An arginine on a helix, beside an exposed strand, marks the site we are looking at. Our target is a DUF2188 domain-containing protein from Erythrobacteraceae, possibly just one domain of it, and our binder is a nanobody. Everything we say about binding comes from computed structures and outcomes, not measurements.

Here is the target: MHQYCLVTRDAGGKQVAEIEFECLSIAGALDKAKTRLRGSKAELYEDGRPVCSMELVAHTGAWLIGSP

And here is the starting nanobody, numbered sequentially along its chain: QVQLVESGGGLVQAGGSLRLACIASGRTFSIDAMAWFRQAPGKEREFVAAIVINDNFLYYGESVKGRFTISRDNAKNTVYLQMNRLKPEDTAVYFCAAVDDTDGDAVDESDFDFWGQGTQVTVSS

Structure prediction before any mutation:
Amino acid sequence: MHQYCLVTRDAGGKQVAEIEFECLSIAGALDKAKTRLRGSKAELYEDGRPVCSMELVAHTGAWLIGSP
Amino acid sequence: QVQLVESGGGLVQAGGSLRLACIASGRTFSIDAMAWFRQAPGKEREFVAAIVINDNFLYYGESVKGRFTISRDNAKNTVYLQMNRLKPEDTAVYFCAAVDDTDGDAVDESDFDFWGQGTQVTVSS
């Protein structure tokens, strides 16, 4: 089990919320994030370490996963 | 119907701690999320923290991150807010809120259908 944190931001870059949850893996954490996020951007952390960025691709509903 | 009752508010000096509790009763089996909001005099109500029960997702507002912790007693439809390192700007009436169905970002007051009466927290300098 690892502690995950999502820092979510709106399209203008303003932090909207910080979400904490536990998950067994990064892949599981990303799956949970994709089902819950309504914002445009998020940063994923595992046990306090940056893992990746997430950005919703406009008009597609798909998430782009990038570097921290 | 869902009824929410807050407790644990009071007067505390800056740097101190308080623990709020919110007990849900009534038709609680369908509650999907519970949250804390606060309202200081002359200000709009502000999101503090929320828990999405089935996923155990914990949401925190930026101003309280690292100082406040939301938790739930699984056996008792009760949600707690542990407030540490309190500051005078944390002075507000704290409201518990709940909703049957949330679709993710449970951080806006419009996402919540059921509300408690509020409990006063006063932090003196």

That arginine is the target's Arg36. It shares the helix with Lys32, Arg38 follows in a loop, and the strand runs from Val16 to Phe21. The nanobody meets this surface with its CDR2 and CDR3 loops and some framework. Every replacement is in the nanobody, and we compare each mutant with the working design, the best so far.

## Leu58 in CDR2

We begin with leucine 58 to aspartate, which underperforms in silico. Leucine lies against the target's Glu20, and their backbones hydrogen-bond. The mutant has no reliable pose, perhaps because aspartate brings negative charge next to a glutamate.

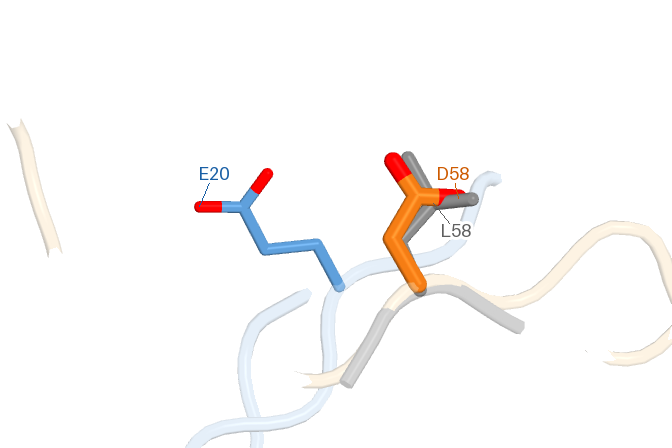
Leucine 58 to aspartate, overlaid on the earlier pose near Glu20, with the old side chain gray, the new one orange and the target blue. In every panel, a dashed line is a polar contact in that particular model; the text counts only contacts that most of the models share.

## Phe57 in CDR2

Changing phenylalanine 57 to tryptophan makes little computed difference. Phenylalanine nestles among the target's Ile19, Phe21, Lys32 and Arg36. Tryptophan keeps those neighbours and reaches Leu6, while the nanobody's Asp105 shifts from Arg38 to Leu37. There seems to be room for more bulk, but no reward. We keep phenylalanine.

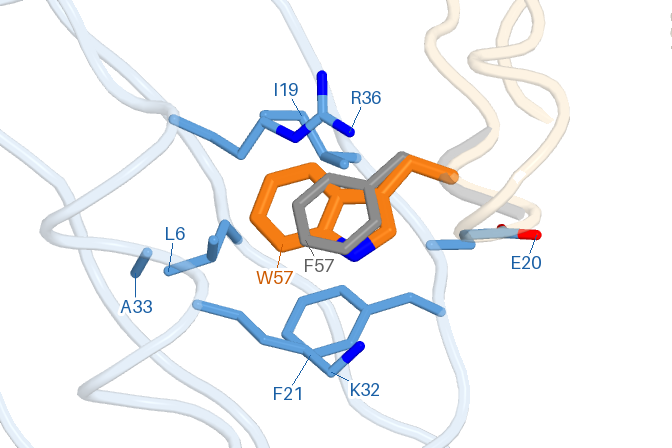
Phenylalanine 57 to tryptophan, among target residues including Leu6, Ile19, Phe21, Lys32 and Arg36.

## Val52 in CDR2

With valine 52 to glycine, the mutant underperforms in silico. Valine rests against the target's Arg36, and without it the docking becomes uncertain. Glycine probably removes support for the arginine and may loosen the loop.

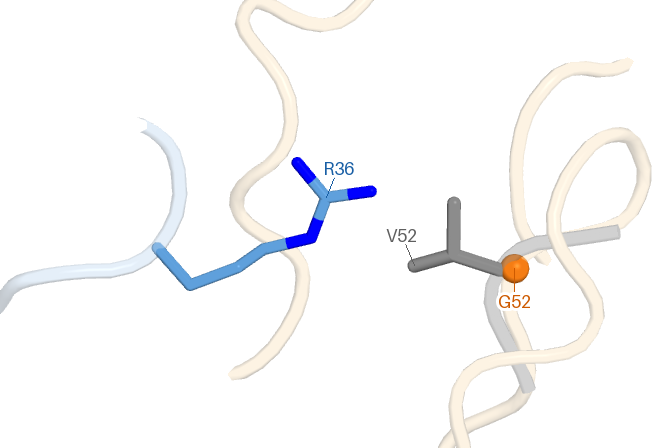
Valine 52 to glycine, beside the target's Arg36.

## Gly104 in CDR3

Glycine 104 to arginine comes out level in silico. Glycine only grazes the target's Arg36, whereas the new side chain lies against Arg38. Added packing and repulsion between positive charges may cancel. Glycine stays.

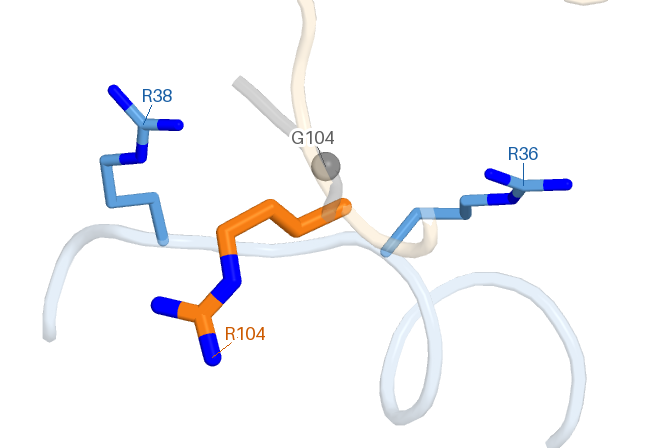
Glycine 104 to arginine, with the target's Arg36 and Arg38.

## Tyr59 in CDR2

Next is tyrosine 59 to histidine, and it underperforms computationally. Tyrosine sits against the target's Ile19, while the mutant cannot be placed with confidence. A smaller, more polar ring may cover that hydrophobic side chain less well.

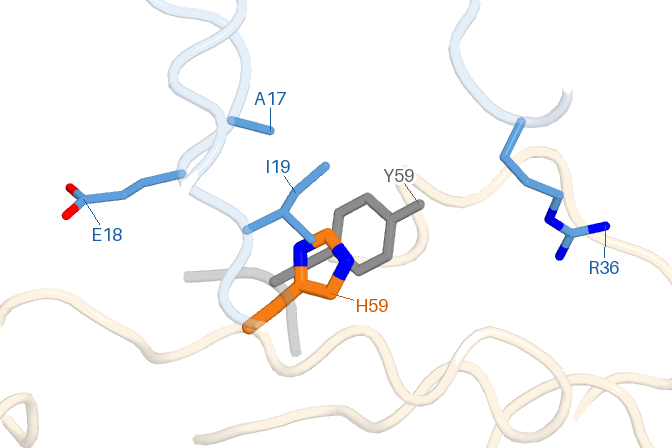
Tyrosine 59 to histidine, near the target's Ala17, Glu18, Ile19 and Arg36.

## Back to Phe57

Phenylalanine 57 to serine underperforms in silico. We get no dependable pose. A small polar group presumably cannot fill the space between the target's Ile19, Phe21 and the hydrocarbon stems of Lys32 and Arg36.

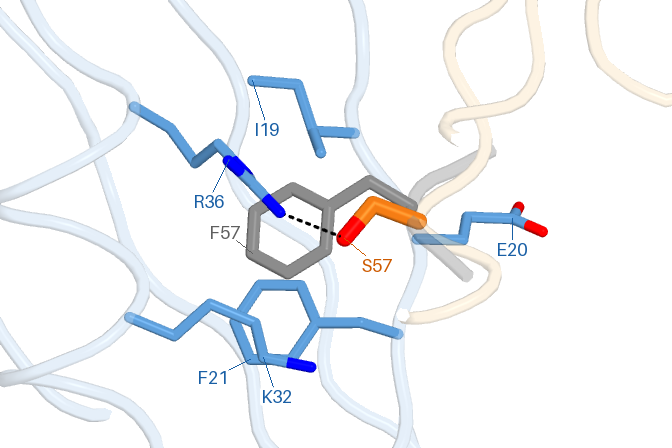
Phenylalanine 57 to serine, with the target's Ile19, Phe21, Lys32 and Arg36.

## Back to Tyr59

Now take tyrosine 59 to phenylalanine. In silico, it underperforms. The ring that covered the target's Ile19 remains, yet the pose is uncertain. That points to the missing hydroxyl, though the working design's contacts do not explain why.

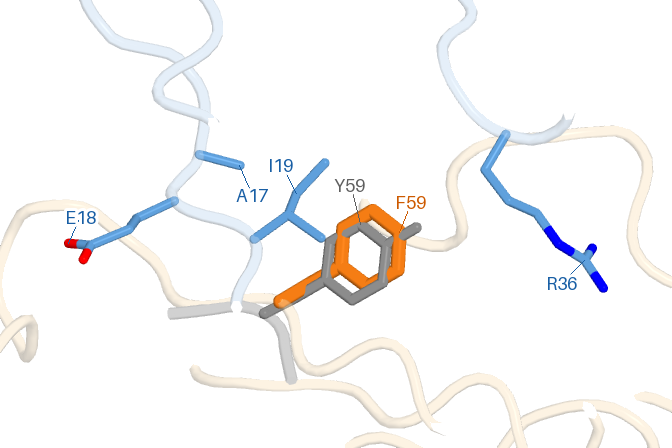
Tyrosine 59 to phenylalanine, near the target's Ile19 and Arg36.

## Asp103 in CDR3

Aspartate 103 to glycine leaves computed performance about where it was. Aspartate forms a salt bridge with the target's Arg38, and glycine makes no lasting contact. The bridge seems dispensable, as charge pairs exposed to water often are. With nothing gained, we retain aspartate.

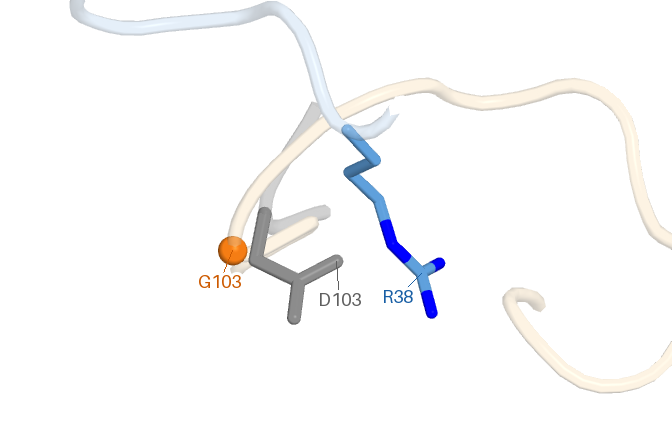
Aspartate 103 to glycine, beside the target's Arg38.

## Another look at Phe57

For phenylalanine 57 to leucine, the computed result is a tie. Leucine reaches the same target residues, Ile19, Phe21, Lys32 and Arg36. So hydrophobic bulk appears to matter more than aromaticity. The working design is unchanged.

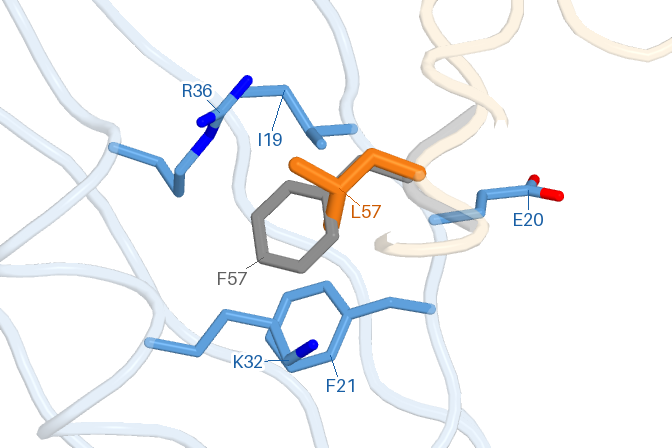
Phenylalanine 57 to leucine, among the target's Ile19, Phe21, Lys32 and Arg36.

## Back to Leu58

Leucine 58 to serine underperforms in silico. Where leucine lay along the target's Glu20, we now have no trustworthy pose. Serine is neutral, so charge alone cannot explain both mutants here. Leucine's packing may steady the backbone pairing.

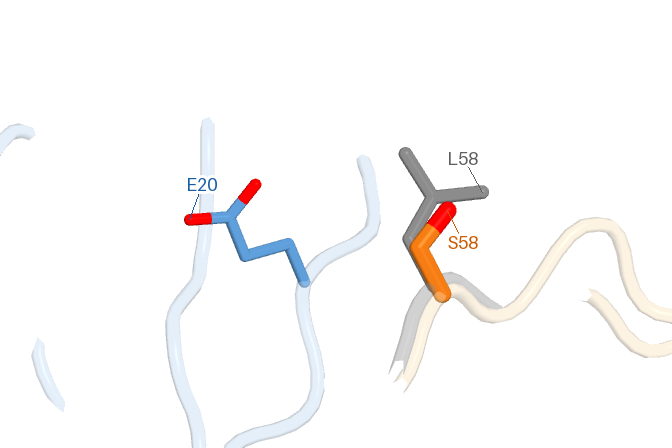
Leucine 58 to serine, next to the target's Glu20.

## Ala106 in CDR3

Alanine 106 to proline outperforms in silico by a wide margin. Alanine has no stable target contact, and proline merely brushes Arg36. Elsewhere, the nanobody's Asp55 gains a backbone hydrogen bond to Lys32, and Asp105 moves from Arg38 to Ala17. Its Tyr60 loses backbone pairing with Glu18, and its Glu62 approaches that like charge.

These mixed changes hardly explain the gain. Proline restricts the backbone, so it may hold CDR3 in a useful shape. This becomes our working design.

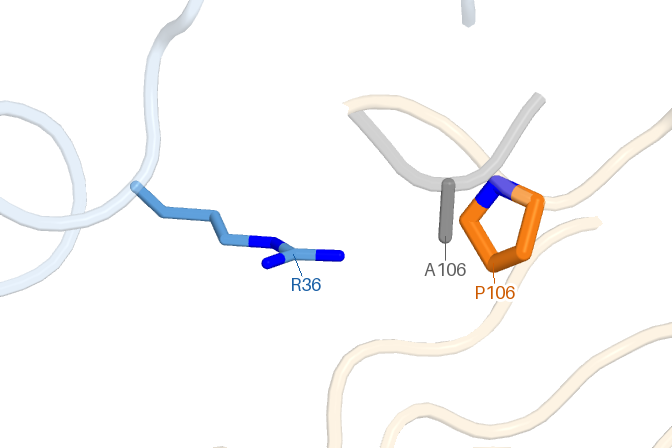
Alanine 106 to proline, near the target's Arg36.

## Asp105 in CDR3

Aspartate 105 to methionine underperforms the new working design in silico. Aspartate touches the target's Ala17. Methionine spreads across Thr8, Val16, Ile19, Leu37 and Arg38, with backbone hydrogen bonds to Arg36 and Arg38. The nanobody's Tyr60 pairs with Glu18 again, but Asp55 loses its bond to Lys32 and Leu58 its packing on Glu20. Local gains may come at CDR2's expense.

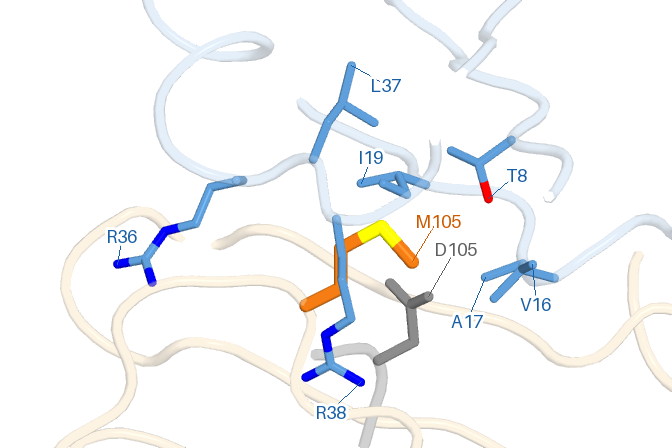
Aspartate 105 to methionine, with target residues including Thr8, Val16, Ile19, Leu37 and Arg38.

## Staying with Asp105

The mutant carrying aspartate 105 to leucine underperforms computationally. Leucine trades the target's Ala17 for Ile19 and Arg36, and the nanobody's Asp32 gains a salt bridge to Arg36. But the bond from Asp55 to Lys32 goes, as does the packing of Leu58 and Tyr60 against Glu20. Again, a hydrophobic replacement seems to unsettle the interface elsewhere.

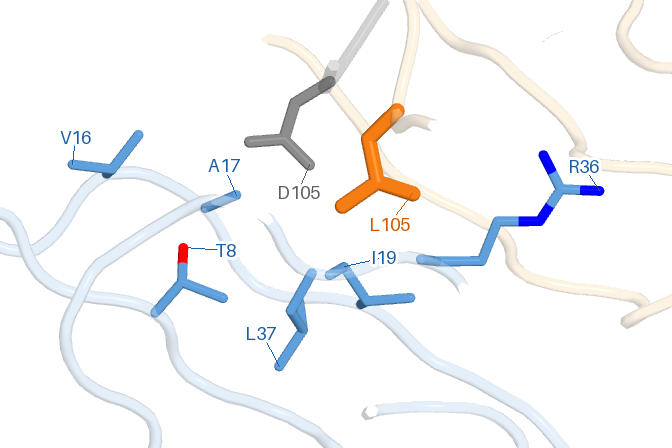
Aspartate 105 to leucine, near the target's Ala17, Ile19 and Arg36.

## Revisiting Phe57

What about phenylalanine 57 to tyrosine? It underperforms badly in silico, and no convincing pose emerges. Since the larger tryptophan was tolerated earlier, size is an unlikely cause. More plausibly, the hydroxyl lacks a partner in the hydrophobic space by the target's Ile19 and Phe21.

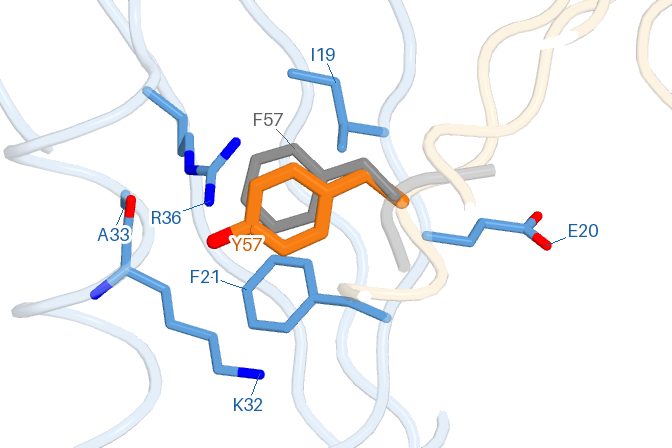
Phenylalanine 57 to tyrosine, with the target's Ile19, Phe21, Lys32, Ala33 and Arg36.

## Asp55 in CDR2

With aspartate 55 to glycine, the mutant far outperforms the working design in silico. The backbone hydrogen bond to the target's Lys32 survives, needing no side chain here. The nanobody's Tyr59 gains a hydrogen bond to Arg36, and Asp103 exchanges its salt bridge with Arg38 for a backbone hydrogen bond. Glycine may let the loop turn more comfortably against the helix. We carry it forward alongside Pro106.

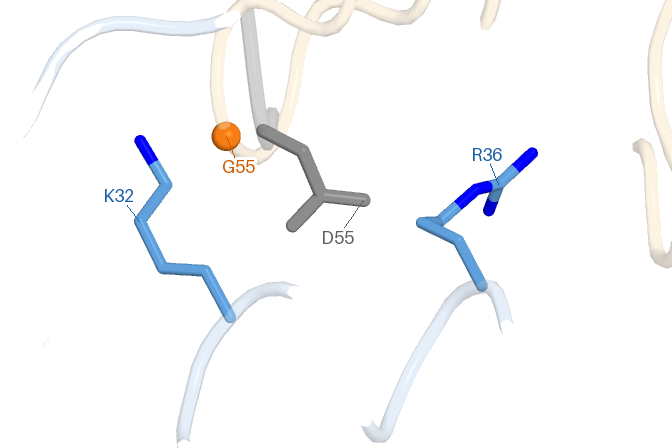
Aspartate 55 to glycine, beside the target's Lys32 and Arg36.

## Revisiting Asp105

Aspartate 105 to glycine underperforms heavily in silico. Aspartate rests on the target's Ala17, and without it the pose is doubtful. That modest contact explains little. Since larger and smaller replacements both fall short, aspartate may help shape CDR3.

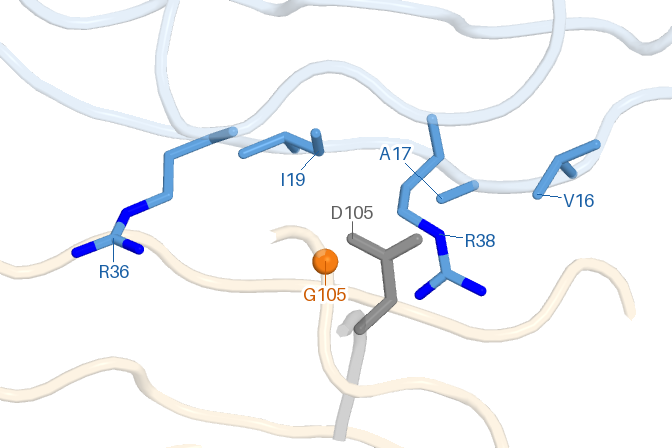
Aspartate 105 to glycine, near the target's Val16, Ala17, Ile19, Arg36 and Arg38.

## Revisiting Tyr59

We try tyrosine 59 to phenylalanine on the current working design, and it underperforms sharply in silico. The ring still meets the target's Ile19, but the hydrogen bond to Arg36 disappears. This suggests that the position needs both the ring and its hydroxyl.

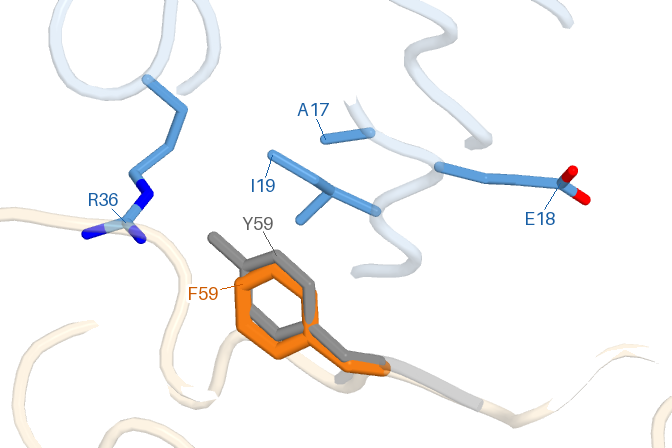
Tyrosine 59 to phenylalanine, with the target's Ala17, Glu18, Ile19 and Arg36.

## Val99 in CDR3

Valine 99 to alanine performs much the same in silico. Neither side chain makes steady contact with the target, which probably explains the indifference. We keep valine.

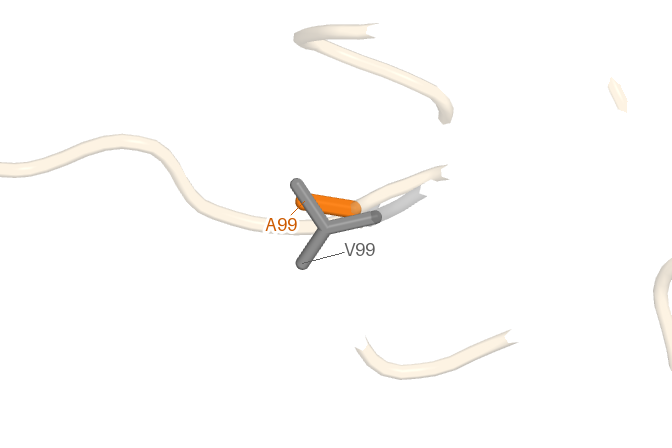
Valine 99 to alanine, with no target residue close enough to draw.

## What this target wants

Our best design combines alanine 106 to proline with aspartate 55 to glycine. It far outperforms the start in silico, with a confidently predicted interface.

Here is its sequence: QVQLVESGGGLVQAGGSLRLACIASGRTFSIDAMAWFRQAPGKEREFVAAIVINGNFLYYGESVKGRFTISRDNAKNTVYLQMNRLKPEDTAVYFCAAVDDTDGDPVDESDFDFWGQGTQVTVSS

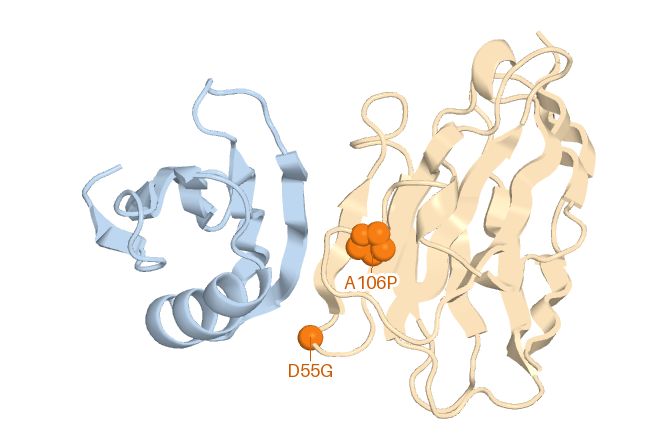
The final complex, with the target pale blue, the nanobody pale orange and the changed side chains as orange spheres.

The predictions favor an interface centred on CDR2. Position 57 needs hydrophobic bulk between the target's strand and helix: phenylalanine, with leucine and tryptophan comparable on the starting design. Val52 packs against Arg36, Leu58 pairs its backbone with Glu20, and Tyr59 covers Ile19 while hydrogen-bonding to Arg36. From the framework, Tyr60 meets Glu20 and Lys65 forms a salt bridge with Glu18, though neither is varied here.

In the loops, the predictions favor Gly55, Asp105 and Pro106, probably for the shapes they allow, with backbone hydrogen bonds to the target's Lys32, Arg36 and Arg38. They argue against serine or tyrosine at 57, shrinking 52 or 58, losing the hydroxyl at 59, and adding hydrophobic bulk at 105, however attractive its new contacts look.